The target is a DUF3820 family protein, and the surface of interest is a difficult mix. Helices present a greasy patch built from F9, L10, I59, L64, L67 and L71, but polar and charged groups, among them Q51, E58, N62 and R66, are set into and around it. A binder has to cover the grease without stranding those groups, and it must also deal with a loop near the start of the chain, where H4, P5 and D6 sit.

Target sequence: MELHPDPRFLIDLVNARMPYGRFEGSWLTDLPVFYLEWFERQGWPSGKLGQQLATMYEIKINGLTRLLPPLIREHRQSSSGD

The binder is a nanobody, a single antibody domain that reaches its target mostly through three loops, CDR1, CDR2 and CDR3. Residues are numbered sequentially along each chain, not by an antibody scheme.

Starting nanobody: EVQLVESGGGLVQAGESLRLSCAASGSISNYRIVGWYRQPPGKQREGVAAILGDEYPGYAESVKGRFAISKANAKNTVYLQMNSLRPEDTAVYYCKVLRGISSYWGQGTQVTVSS

In the starting model, the binder's L52 and Y56 in CDR2 covered the target's leucines, K96 in CDR3 formed a salt bridge with the target's E58, and I101, also in CDR3, packed against the target's W44, Q51 and A54. No binding was measured for any of these designs; structures and outcomes alike are computed.

The first mutant carried R32Q, in CDR1. The binder's R32 lay against the target's F9 and hydrogen-bonded to its Q51. With R32Q, the predicted hold of the binder on the target tightened, and the edit was kept. Q32 still packed on F9 but lost the bond to Q51. Perhaps a neutral side chain is easier to bury beside an aromatic ring than a charged one.

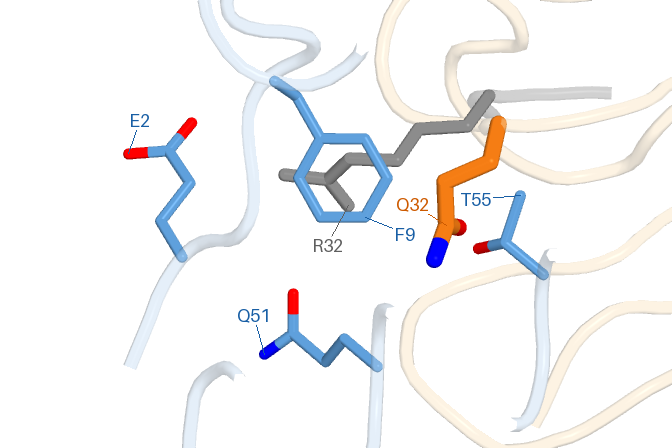
Close-up of R32Q, with the old side chain in gray, the new one in orange and the target's E2, F9, Q51 and T55 in blue. The close-ups each come from a single predicted structure, whose polar contacts are dashed; some don't hold up in repeat predictions, and the text doesn't count them.

Next came D54N, in CDR2. In the running best, D54 had no lasting contact with the target. Upon D54N, the complex was predicted to form about as readily as before, so the running best stayed as it was. N54 now packed on the target's P5, while the binder's Y37 exchanged a hydrogen bond to N62 for one to E58. Removing the charge perhaps mattered little because D54 had no firm partner to lose.

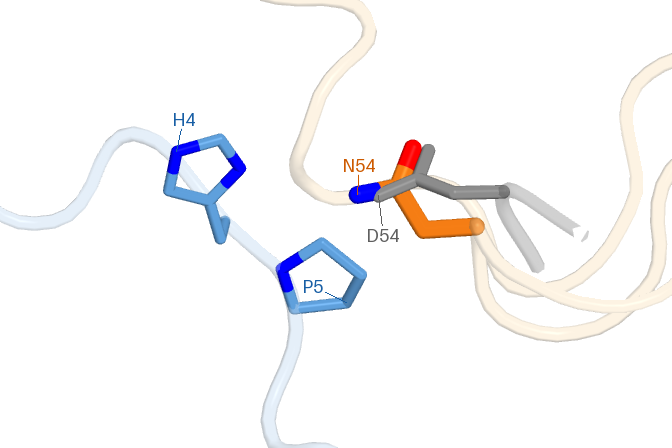
Close-up of D54N beside the target's H4 and P5.

N30Y changed a CDR1 residue that only grazed the target's H4 and P5. The predicted consequence for complex formation was a loss, and the edit was dropped. The model gave no trustworthy placement for this mutant, so its new contacts can't be read. The bulk of tyrosine may have been hard to fit at this edge.

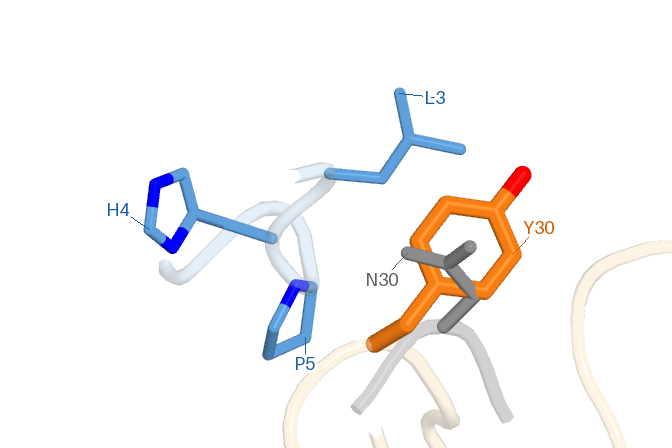
Close-up of N30Y near the target's L3, H4 and P5.

The following mutant joined L52F in CDR2 to K96N in CDR3. L52 packed on the target's L10 and I59, and K96 held its salt bridge with E58. L52F + K96N appeared to impair predicted binding severely, and the running best was retained. Again no reliable pose emerged. Asparagine has no charge with which to keep the salt bridge, but nothing here separates that loss from the effect of the larger ring at position 52.

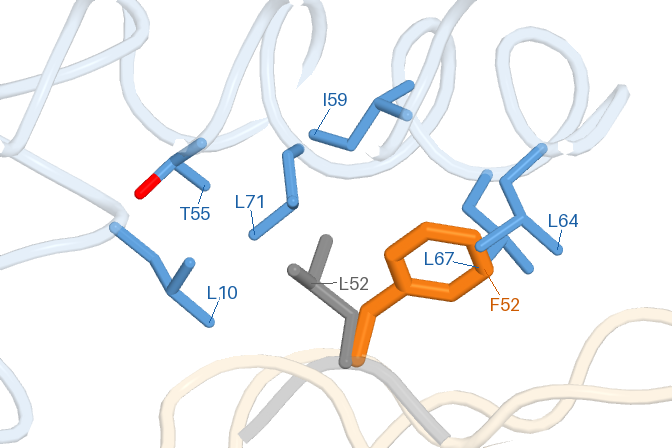
Close-up of L52F, laid onto the earlier design's pose, with the target's L10, T55, I59, L64, L67 and L71.

I33F enlarged a CDR1 side chain that packed on the target's E58 and I59. For this variant, predicted binding probably persisted unchanged, and the running best stood. F33 packed on E58 and L64 instead. Around it, Y56 gained hydrogen bonds to the target's E74 and H75, while A50 lost its contact with L64 and L98 its contact with E58. These mixed changes may roughly have cancelled.

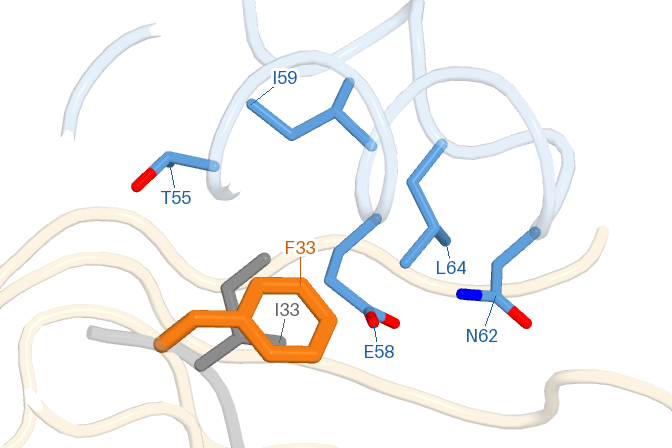
Close-up of I33F among the target's T55, E58, I59, N62 and L64.

Three edits then arrived together: N30S, D54N and S103T. N30 and S103 had only light contacts, with the target's H4 and P5 and with its E58 respectively, and D54 had none that lasted. With N30S + D54N + S103T, the hold on the target was predicted to tighten, and all three were carried forward. T103 now packed on E58, S30 had no steady contact, and N54 only brushed P5 and D6. Threonine's extra methyl group may have helped, but the edits weren't tested apart, except that D54N alone had made no clear difference earlier.

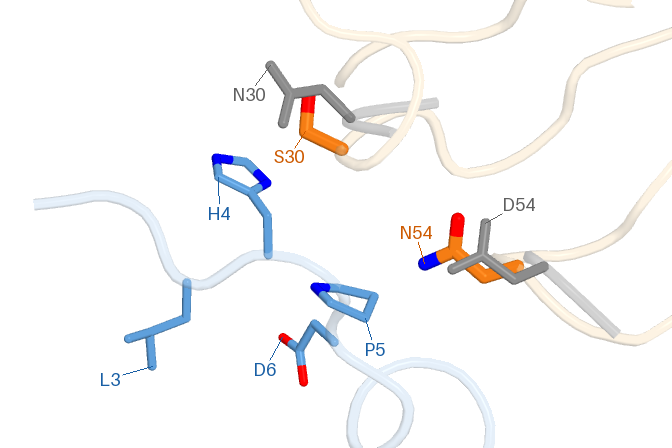
Close-up of N30S and D54N near the target's L3, H4, P5 and D6.

S29A + G58N paired a CDR1 edit with one in CDR2. S29 lightly touched the target's P5, and G58, with no side chain to offer, lightly touched L64 and L67. Upon S29A + G58N, the complex was predicted to form more readily, and both edits joined the running best. N58 packed on L64 and L67 and hydrogen-bonded to R66 and to the backbone of G63, whereas A29 still made only faint contact. Asparagine's mix of size and polarity plausibly suited this spot, though S29A can't be ruled out as a contributor.

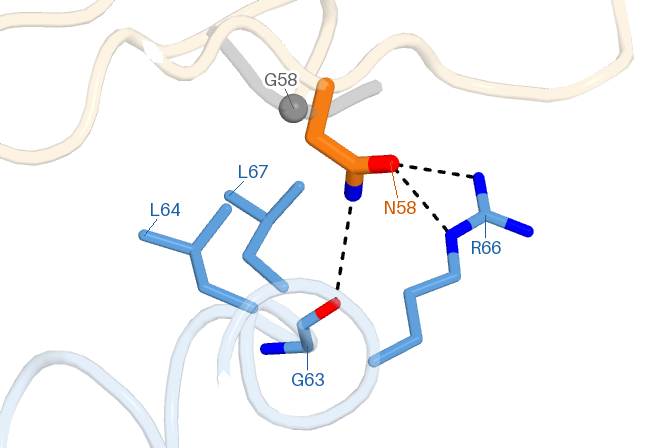
Close-up of G58N with the target's G63, L64, R66 and L67.

I33F was now tried again, on the improved background. I33 packed on the target's E58 and L64. This time the predicted consequence for complex formation was a large loss, and isoleucine stayed. F33 kept both contacts and added N62, so the contacts don't explain the drop, nor why the same edit had seemed neutral before.

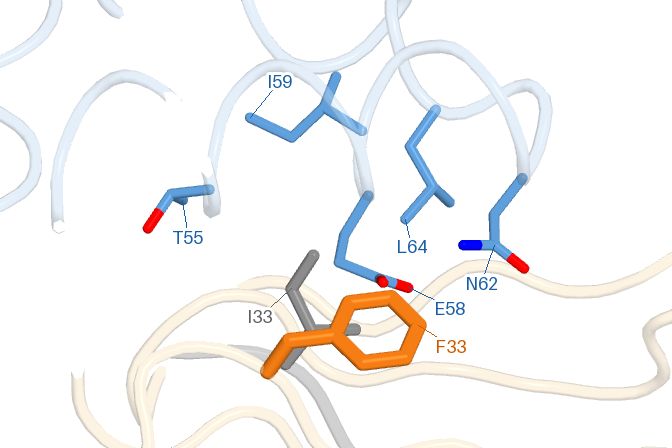
Close-up of I33F in the later background, with the target's T55, E58, I59, N62 and L64.

Y56L replaced a CDR2 tyrosine that packed on the target's L10 and L71. The edit appeared to impair predicted binding, and the tyrosine was retained. L56 packed on L67 instead, giving up both earlier contacts. Leucine is greasy enough for this patch, but it is smaller than tyrosine and may cover less of it.

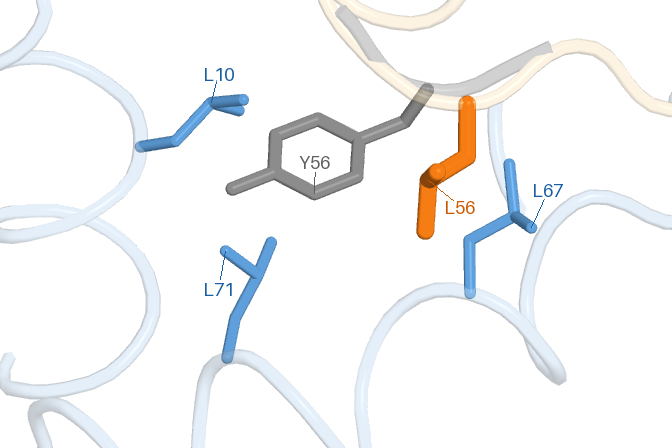
Close-up of Y56L against the target's L10, L67 and L71.

P57K changed the neighboring CDR2 residue, which barely reached the target's L67. For the P57K variant, predicted binding probably improved, and the lysine was carried forward. K57 made the same slight contact with L67 as the proline had, so the contacts offer no explanation.

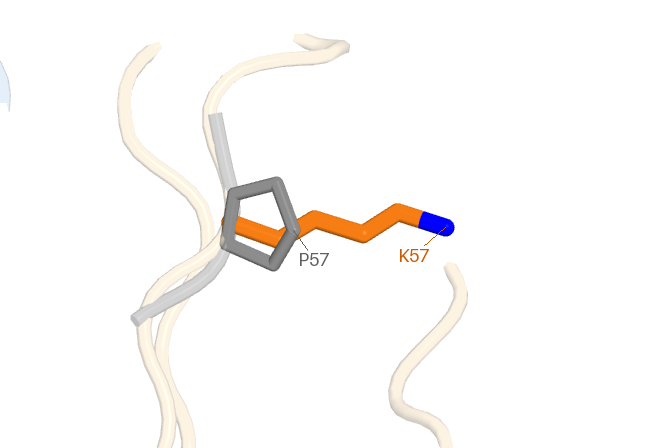
Close-up of P57K, where no target residue is close enough to be drawn.

The next mutant combined Y31M, I33F and Y56L. Y31 had no steady contact, I33 packed on the target's E58 and L64, and Y56 packed on L10 and L71. With Y31M + I33F + Y56L, the predicted hold on the target loosened, and none of the edits was kept. M31 remained without a steady contact, F33 packed on N62 and L64, and L56 kept L71 but not L10. The binder's L52 also lost its contact with L67. A smaller side chain at position 56 may again have covered less, although the three edits can't be separated here.

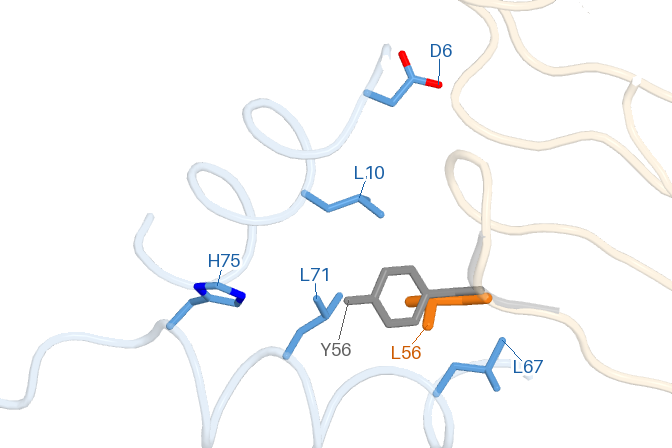
Close-up of Y56L from the combined mutant, with the target's D6, L10, L67, L71 and H75.

L52Y + N54L altered two CDR2 positions. L52 packed on the target's L10, I59 and L67, while N54 lightly touched D6. Upon L52Y + N54L, the complex was predicted to form far less readily, and the running best was unchanged. No dependable pose was found. An aromatic ring may be a poor substitute for the compact leucine at position 52, but N54L could be equally responsible.

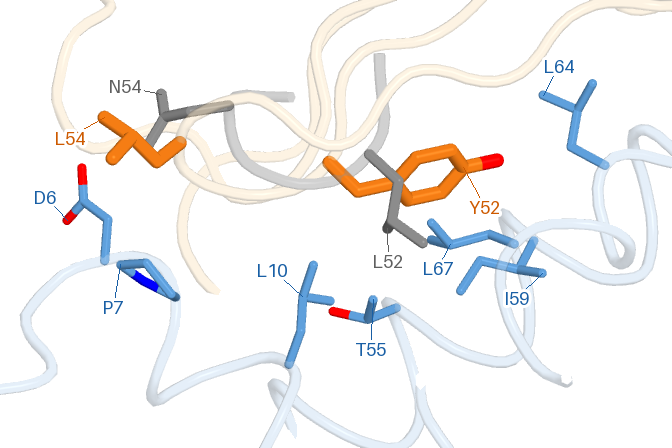
Close-up of L52Y and N54L with the target's D6, P7, L10, T55, I59, L64 and L67.

G53Y + G100W filled two glycine positions, one in CDR2 and one in CDR3. G53 grazed the target's L10, and G100 grazed Q51 and A54. The predicted consequence for complex formation was a large loss, and both glycines stayed. Y53 packed on P5 and L10, and W100 on Q51, yet the binder's Q32 lost its contacts with F9 and T55, and L52 lost I59. Two bulky rings may have gained their contacts at the expense of their neighbors.

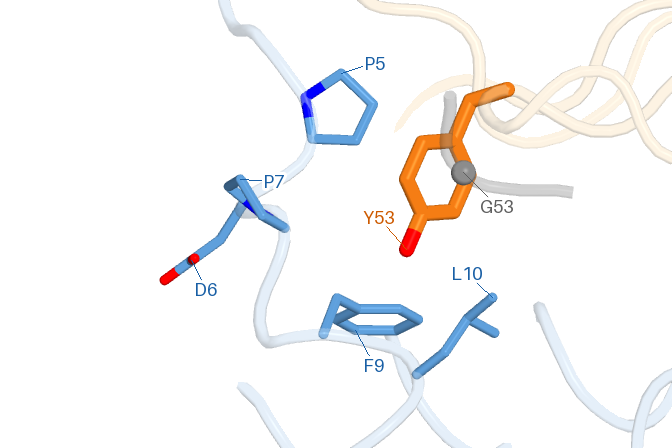
Close-up of G53Y with the target's P5, D6, P7, F9 and L10.

G53I + R99W returned to the same CDR2 glycine, again touching L10 only lightly, and added a change in CDR3, where R99 had no steady contact. The pair appeared to improve predicted binding, and both edits were carried forward. I53 packed on the target's P5, D6 and L10, and W99 on H4. N54 also gained L10, while L52 lost I59 and Y56 lost L10. The added greasy surface may have outweighed those losses, though the two edits weren't separated.

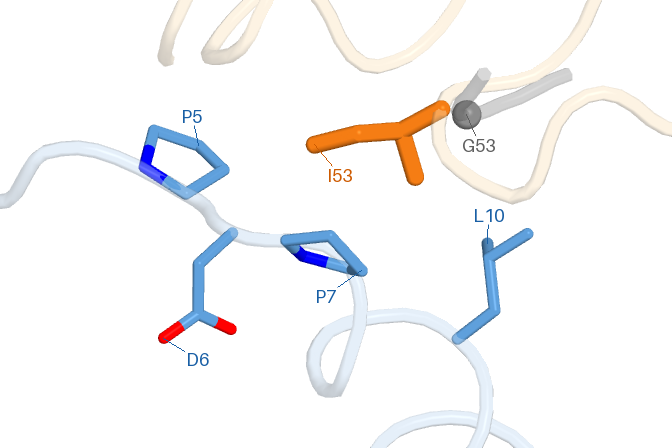
Close-up of G53I with the target's P5, D6, P7 and L10.

N54A trimmed the CDR2 asparagine that now packed on the target's L10. For the N54A variant, predicted binding probably deteriorated sharply, and N54 was retained. A54 had no steady contact, although the binder's I53 picked up F9. Alanine may simply be too small to reach L10.

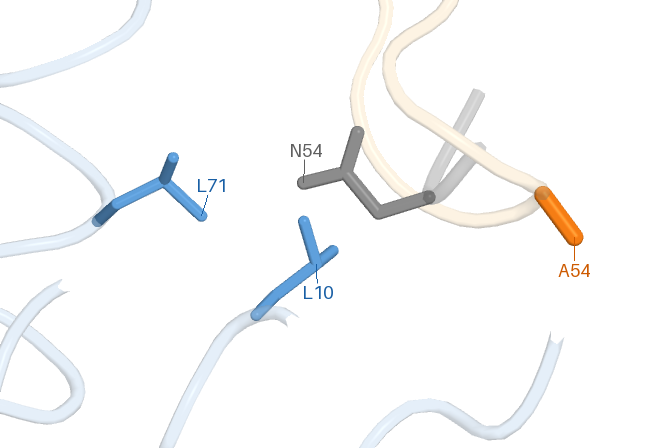
Close-up of N54A near the target's L10 and L71.

A29F + N58W put large aromatic side chains in CDR1 and CDR2. A29 grazed the target's P5, while N58 packed on L64 and L67 and hydrogen-bonded to R66. With A29F + N58W, the predicted hold on the target loosened greatly, and neither edit was kept. F29 still only grazed P5. W58 kept both leucines but lost the bond to R66, a plausible cost beside a charged residue, though A29F may have contributed.

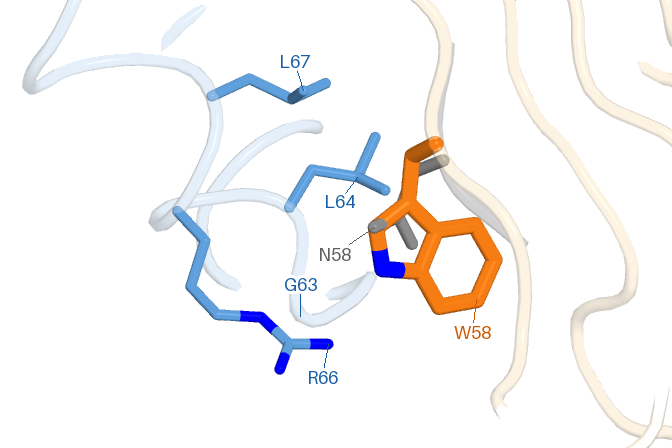
Close-up of N58W with the target's G63, L64, R66 and L67.

Q32N + I53G shortened one side chain in CDR1 and removed another in CDR2. Q32 packed on the target's P5 and F9 and hydrogen-bonded to T55, and I53 packed on P5, D6 and L10. Upon Q32N + I53G, the complex was predicted to form far less readily, so the running best stood. Neither new residue held a steady contact, and the whole modelled pose shifted, with L52 and N54 both losing L10. Less side chain at these two positions may have left the binder poorly anchored, but their shares can't be told apart.

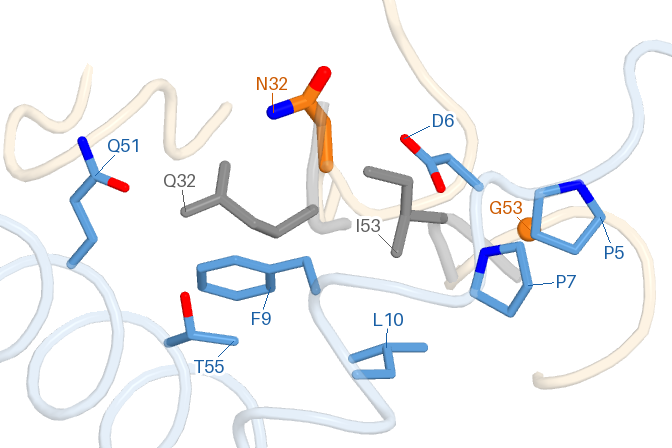
Close-up of Q32N and I53G with the target's P5, D6, P7, F9, L10, Q51 and T55.

N58Q + K96N + L98I touched CDR2 once and CDR3 twice. N58 packed on the target's L64 and L67 and bonded to R66, K96 formed the salt bridge with E58, and L98 packed on T55 and E58. The predicted consequence for complex formation was a large loss, and all three original residues stayed. The model offered no reliable pose. Losing the lysine's charge opposite E58 is a likely contributor, but not one this mutant can isolate.

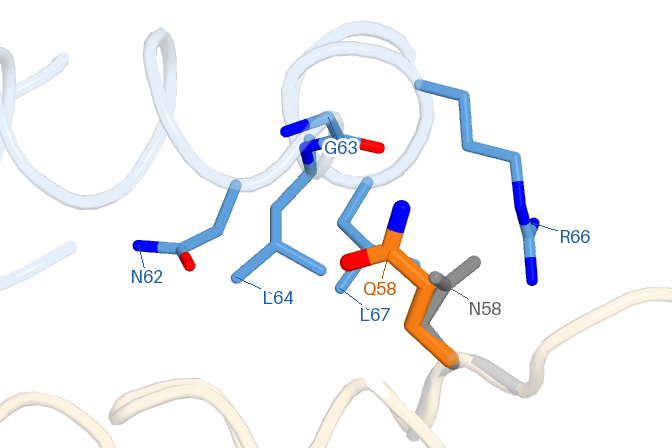
Close-up of N58Q, laid onto the earlier design's pose, with the target's N62, G63, L64, R66 and L67.

The overall best was therefore the mutant that added G53I + R99W. Relative to the start it carries S29A, N30S, R32Q, G53I, D54N, P57K, G58N, R99W and S103T, and it is predicted to bind far better.

Final nanobody: EVQLVESGGGLVQAGESLRLSCAASGSIASYQIVGWYRQPPGKQREGVAAILINEYKNYAESVKGRFAISKANAKNTVYLQMNSLRPEDTAVYYCKVLWGISTYWGQGTQVTVSS

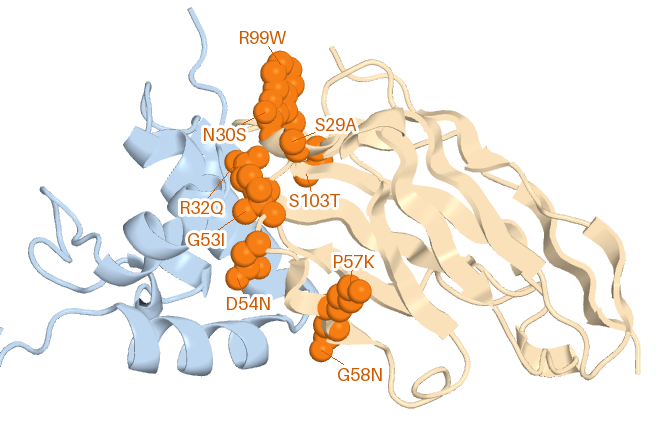
The whole final complex, with the target in pale blue, the binder in pale orange and the side chains that differ from the start shown as orange spheres.

What does this target want from a binder? The predictions favor greasy side chains of the right size over its leucines. In CDR2, that means leucine at 52, isoleucine at 53 and tyrosine at 56. Y56L alone was predicted to be worse, while the evidence at 52 and 53 comes only from combined edits. In CDR1, isoleucine at 33 looks the safer choice, since phenylalanine ranged from neutral to strongly unfavorable depending on the background.

Polar side chains seem to belong where they can also pack. Asparagine at 58 reached both the leucines and R66, and asparagine at 54 was strongly preferred to alanine in the later background. Glutamine at 32 was favored over arginine, and shortening it coincided with a large loss. Lysine at 96 is worth keeping opposite E58: both mutants that lost it fared much worse, though never through that edit alone.

At the edges, the predictions favor a small residue over tyrosine at 30, and they support tryptophan at 99 and threonine at 103 as parts of successful combinations. Lysine at 57 helped for reasons the contacts don't show. The main things to avoid are extra bulk that disturbs neighboring contacts, trimming side chains that anchor the binder, and giving up the charge that faces E58.